Nanobody designs against a Clostridium acyl carrier-related protein

The target was a peptide maturation system acyl carrier-related protein from Clostridium.

Target sequence: MITDLTLKDEKLKKIFCDRFKIESKFWNEDNAKAHLLSSTIGLAPRDLIYLLFDVEKEFDIKIEDKYIVSGEFCSFNNIKNIILEQLNTEEN

Starting nanobody, numbered sequentially rather than by an antibody scheme: EVQLVESGGGLVQPGGSLRLSCAASGRTSGIFATAWFRQAPGQEREFVAGILYLAGLILYADSVRGRFTNSRDNSKNTLYLQMNSLRAEDTAVYYCAATRLFDDELLGVPGFYSYWGQGTLVTVSS

Here is the predicted structure of the unmutated complex.
Amino acid sequence: MITDLTLKDEKLKKIFCDRFKIESKFWNEDNAKAHLLSSTIGLAPRDLIYLLFDVEKEFDIKIEDKYIVSGEFCSFNNIKNIILEQLNTEEN
Amino acid sequence: EVQLVESGGGLVQPGGSLRLSCAASGRTSGIFATAWFRQAPGQEREFVAGILYLAGLILYADSVRGRFTNSRDNSKNTLYLQMNSLRAEDTAVYYCAATRLFDDELLGVPGFYSYWGQGTLVTVSS
């Protein structure tokens, strides 16, 4: 579990680095909670659709519509939690 | 594909309220935006309110801002338009629309939307 969480954390950081050039050290506790569209992170709405597809591809998952329409796909931490929930759902 | 069915239209007096519903069914996954449009006789379809999902962008036409509230019940796959302080000029057929396209600048453009309901008539009259 702990090793699995660390691996998922590193994979998500790599996506942000490759797509948006945000280095892994950026994701301190405060920045990981911040809304991706806020001035703290500074992504545009279009960036979120690219991020969504990158996450689906890298983790080999489909993000359920409920996370998209709820607005939960909005911060590093929230996206990590969504990934964990989707992986658990697909195990059944 | 996606089917949209509006309900809740009717006759109401000026100053009154009405709540419209839009039930979505079929293959609804991958819808990235929904909107309400309205059309009065002899007029073009006019944007009322819209939601761009993922980004959480909610937009209102200036004519309805502060009076109408657009929302979604995620559990029921249903959109709502709460219309308060209704005026005669709000009289129109109201349409629900949806699209699988993602664009933060085109919410108000009818051509952006691929799926349309049949409409529900709202009449505001004394």

However plausible they look, all structures and binding effects here were computed, not measured.

The first mutant carried L54→F in CDR2. L54 lay among target L48, I49, L52, I68 and F73, and its backbone hydrogen-bonded to that of I68. The change was predicted to hurt binding badly. No reliable binding pose emerged, perhaps because this hydrophobic pocket fits leucine too closely to accept a rigid ring.

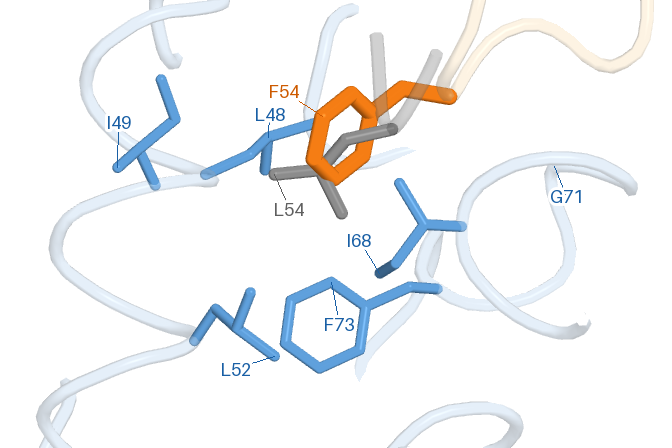
L54→F, with the old side chain gray, the new one orange, and target residues including L48, I68 and F73 blue. Throughout, dashed lines are the polar contacts of just the one model drawn; only those that persist from model to model count as bonds in the text.

T99→S altered a CDR3 residue with no lasting target contact. Benchmarked against the baseline, still the starting design, it ranked about equally for predicted binding. Serine also stayed off the target, and the edit was not kept.

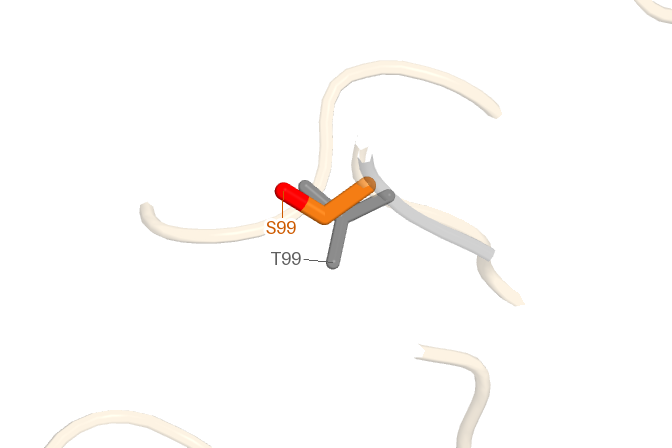
T99→S, with no target residue near enough to show.

The next mutant paired F32→M in CDR1 with D104→I in CDR3. F32 rested against target I49, L52 and I68, and D104 against P45. Predicted binding deteriorated, and the mutant could not be placed with confidence. Losing either the broad aromatic face or the negative charge might have been responsible.

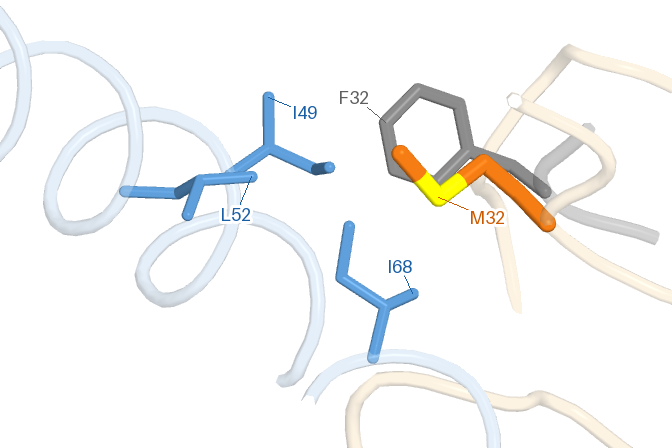
F32→M beside target I49, L52 and I68.

G30→R in CDR1 came with S114→K in CDR3. G30 made a backbone hydrogen bond to target D65, while S114 had no steady contact. Applied together, the edits were predicted to benefit binding, and this mutant became the baseline. R30 kept the backbone bond, formed salt bridges with target E56 and D65, hydrogen-bonded to the I63 backbone and leaned on I68. These gains plausibly outweighed the like charge of nearby target K62. K114 stayed clear of the target, though neither edit was tested alone.

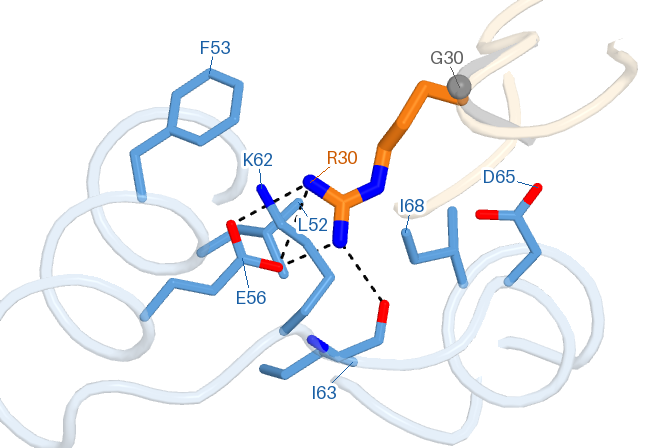
G30→R among target residues including E56, K62, I63 and D65.

G108→P replaced a CDR3 glycine that lay away from the interface. The change did not appreciably alter predicted affinity and was dropped. Proline restricts the backbone, but it brought no target contact.

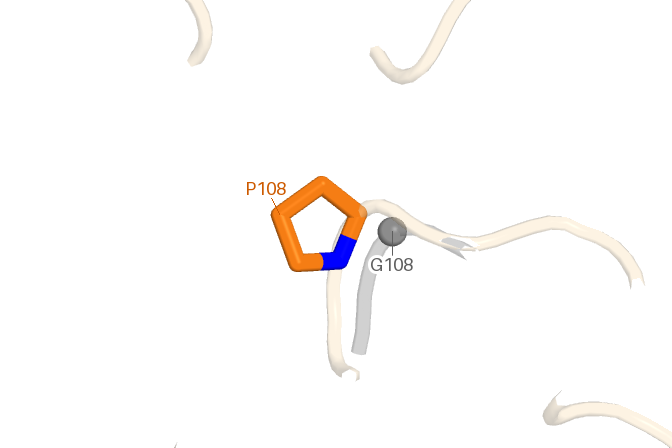
G108→P, with no target residue in drawing range.

R30→E was combined with F102→M in CDR3. R30 held the salt bridges to target E56 and D65, and F102 covered target P45 and I49. The pair hurt modelled binding severely, leaving no trustworthy pose. Glutamate would probably be repelled by the acids that arginine had engaged, although losing the ring at 102 may have contributed.

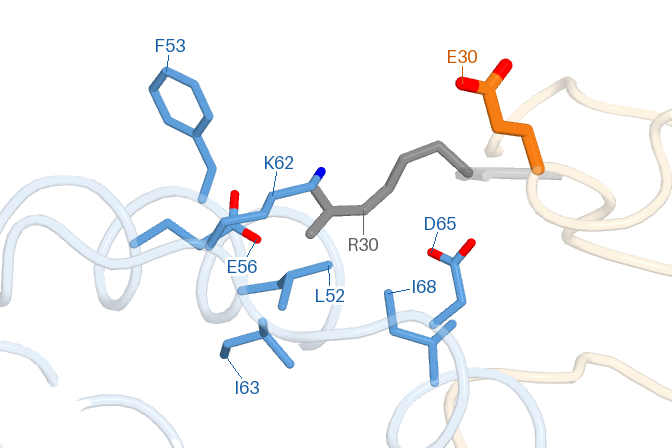
R30→E near target E56, K62 and D65.

Another mutant joined A55→I in CDR2 to D104→E. Both original residues touched target P45, and in this baseline D104 also formed a salt bridge with target R46. The mutant ranked far below the baseline for predicted binding. I55 reached target L37 as well as P45, but binder L54 lost contact with target L52. E104 retained only P45, while binder D103 picked up the bridge to R46. Extra bulk at 55 may have nudged L54 out of place, though the edits were not separated.

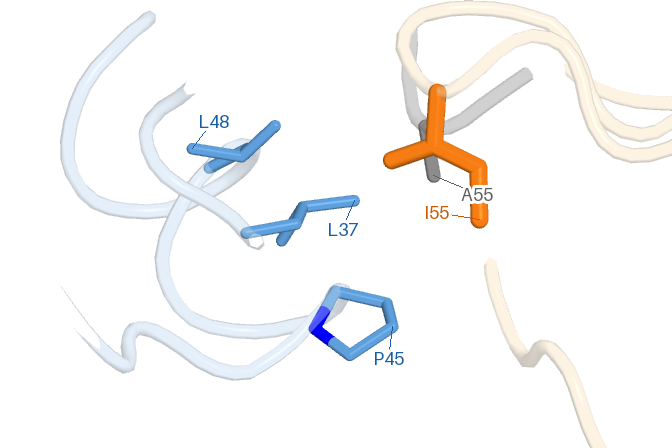
A55→I beside target L37, P45 and L48.

Y53→N and L54→Y changed adjacent CDR2 residues. Y53 lay against target V69, and L54 filled the hydrophobic pocket. Predicted binding deteriorated sharply, with no dependable pose. As with phenylalanine, a ring at 54 may have been too large, and asparagine would offer V69 little nonpolar surface.

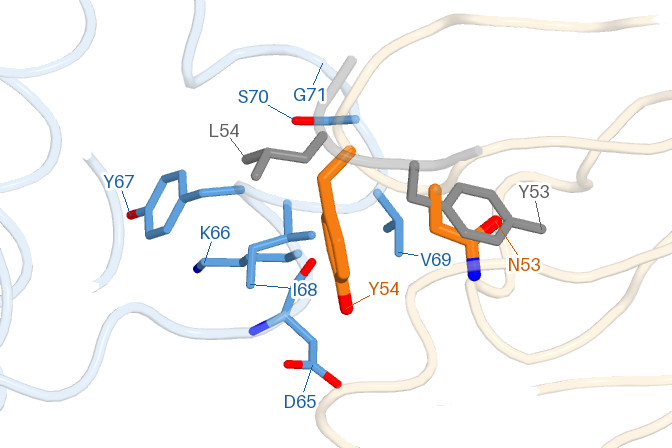
L54→Y and Y53→N laid onto the earlier design's pose, near target residues including I68, V69 and G71.

L54→V was tried with A55→F, altering the pocket leucine and the alanine against target P45. The combination was predicted to be highly detrimental, and its placement was uncertain. Valine may have underfilled the pocket, phenylalanine may have crowded its rim, or both.

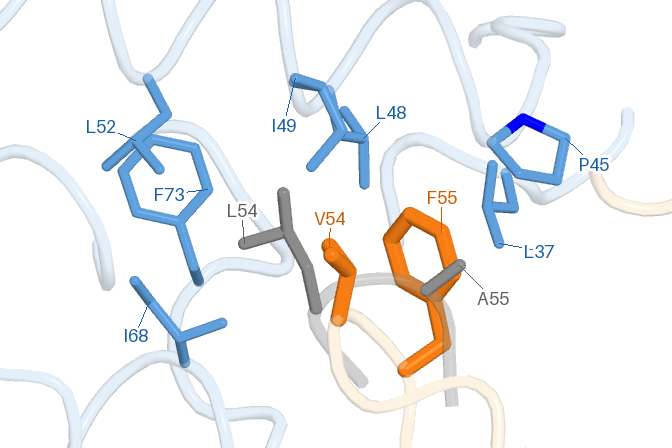
L54→V and A55→F with target residues including P45, L48, L52 and F73.

G56→Q added a side chain at a CDR2 position that had no steady target contact. The change increased predicted affinity and was carried into the baseline. Q56 hydrogen-bonded to the backbone of target V69 and rested on G71. Glutamine apparently had the reach and polar tip to use exposed backbone beside the pocket.

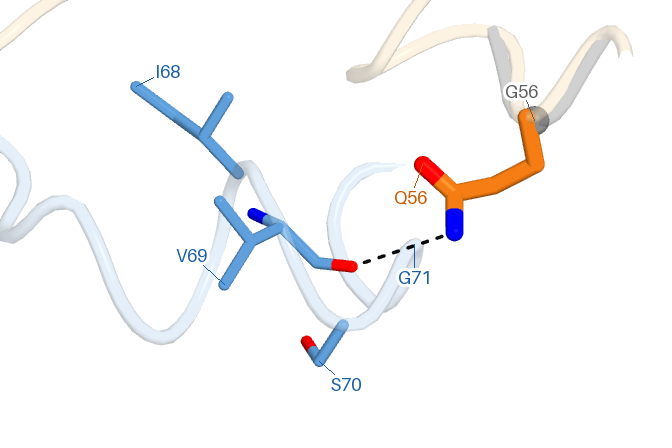
G56→Q beside target I68, V69, S70 and G71.

L107→I edited a CDR3 residue that stood off the target. The change was essentially neutral for predicted binding. Isoleucine found no partner either, and leucine was retained.

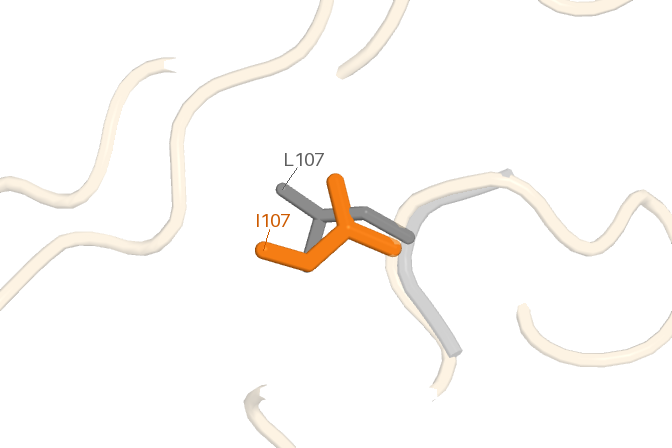
L107→I, with no target residue close enough to appear.

F102→S removed the ring that lay over target P45 and I49. Against the baseline, this mutant ranked lower for predicted binding. Serine touched only I49. Binder R30 also lost its salt bridge to target D65, and binder L54 its backbone bond to target I68, suggesting that the ring helped seat the whole interface.

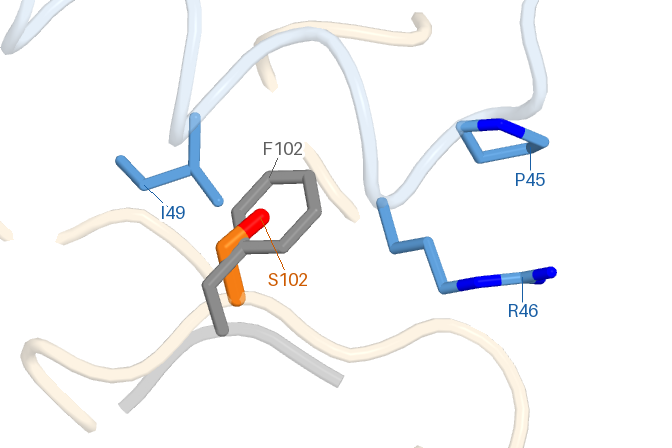
F102→S next to target P45, R46 and I49.

G108→P was then tested in the baseline containing Q56, where the glycine still had no steady contact. Predicted binding persisted almost unchanged. Proline again remained off the target and was not adopted.

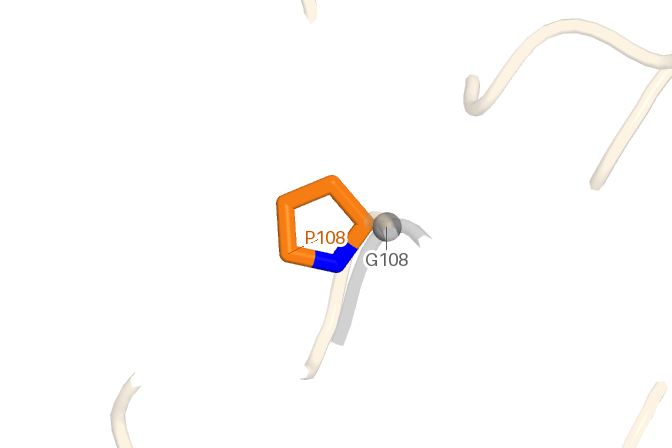
G108→P in the Q56 background, with no target residue nearby to draw.

Y53→V accompanied Q56→S. Y53 touched target V69, while Q56 bonded to the V69 backbone and contacted G71. The pair was predicted to be detrimental to binding. V53 still met V69, but S56 lost the hydrogen bond and only grazed G71. Elsewhere, binder S29, F32 and R72 gained contacts with target D65, F53 and V69, respectively. However, binder R30 lost its bridge to D65, L54 its backbone bond to I68, and D104 its contact with P45. The shorter side chains may have let the binder shift, but their shares of the loss were unclear.

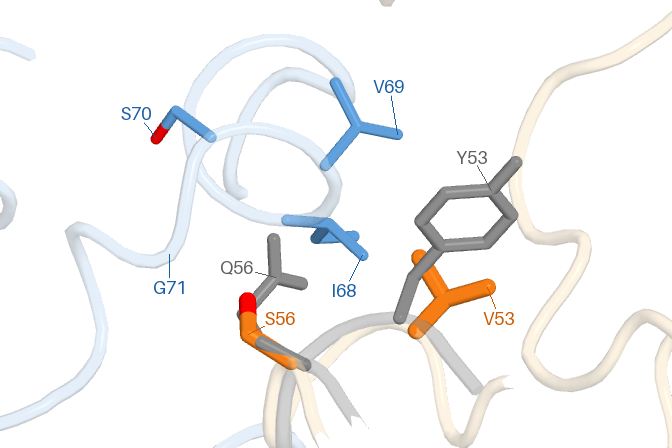
Q56→S and Y53→V near target I68, V69, S70 and G71.

L101→Q and F102→Y were made together in CDR3. L101 had no stable target contact, and F102 lay over target P45 and I49. The edits increased predicted affinity, giving a new baseline. Y102 preserved the ring contacts and added a hydrogen bond to the P45 backbone, and the like-charge pairing of binder R30 with target K62 disappeared. Q101 remained off the target. The tyrosine hydroxyl was a plausible source of the gain, though no mutant isolated it.

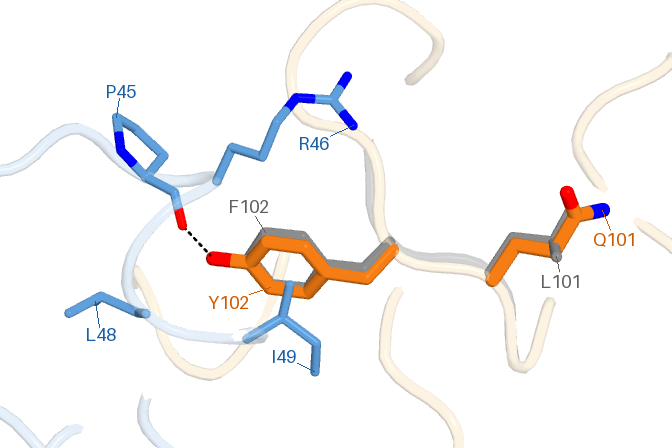
F102→Y and L101→Q beside target P45, R46, L48 and I49.

R30→N was paired with F32→W. R30 bridged target E56 and D65, bonded to I63 and D65, and touched K62 and I68, while F32 contacted target I49, L52 and I68. The change hurt predicted binding greatly. N30 kept only the backbone bond to D65, whereas W32 met the same partners as phenylalanine. Binder L54 lost its backbone bond to target I68, and binder L57 its contact with target P45. Losing the charge at 30 probably mattered, and the larger ring may also have displaced CDR2.

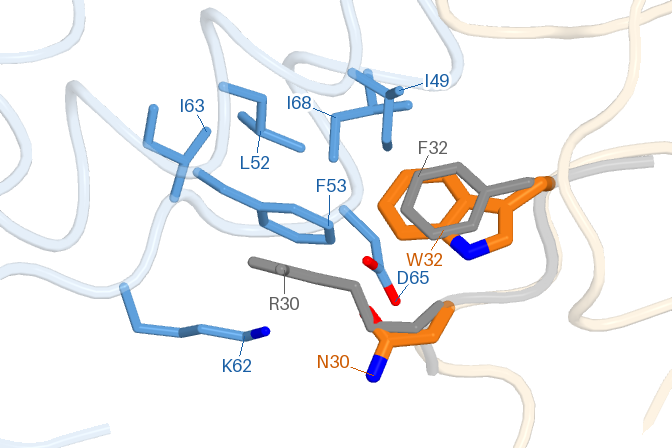
R30→N and F32→W among target residues including I49, L52, D65 and I68.

The best design carried G30→R, G56→Q, L101→Q, F102→Y and S114→K. It ranked far above the start for predicted binding, with a confidently modelled interface.

Final sequence: EVQLVESGGGLVQPGGSLRLSCAASGRTSRIFATAWFRQAPGQEREFVAGILYLAQLILYADSVRGRFTNSRDNSKNTLYLQMNSLRAEDTAVYYCAATRQYDDELLGVPGFYKYWGQGTLVTVSS

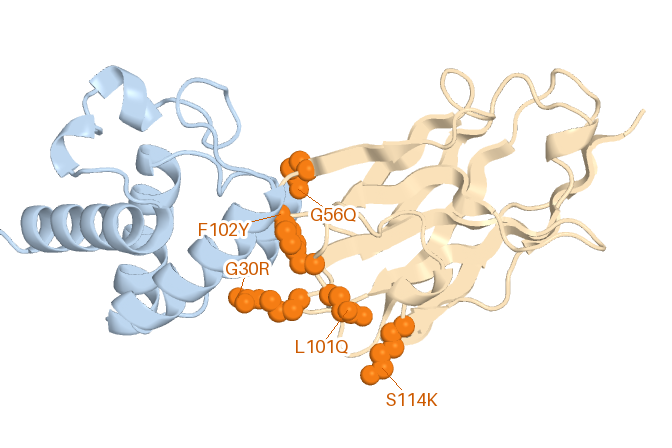
The final complex, with the target pale blue, the binder pale orange and side chains that differ from the start as orange spheres.

The predictions favored a close hydrophobic fit surrounded by polar contacts. At its center, binder L54 sat among target L48, I49, L52, I68 and F73, flanked by binder F32 over I49, L52 and I68, and a small A55 against target P45. Binder Y53 and framework R72 and N74 covered target V69, while binder L57 and D104 also touched P45. Around this core, the favored residues were a long, positive arginine at 30 for target E56 and D65, glutamine at 56 for the V69 backbone, and an aromatic at 102 over P45 and I49, with tyrosine adding a hydrogen bond.

The predictions argued against larger or smaller replacements for L54, bulk at 55, replacing F32, Y53 or D104, removing the positive charge at 30, and shrinking 56 or 102. Only L54→F and F102→S were isolated among these, so the other cautions rest on paired edits. The edits tried at binder positions 99, 107 and 108, away from the target, offered no predicted gain.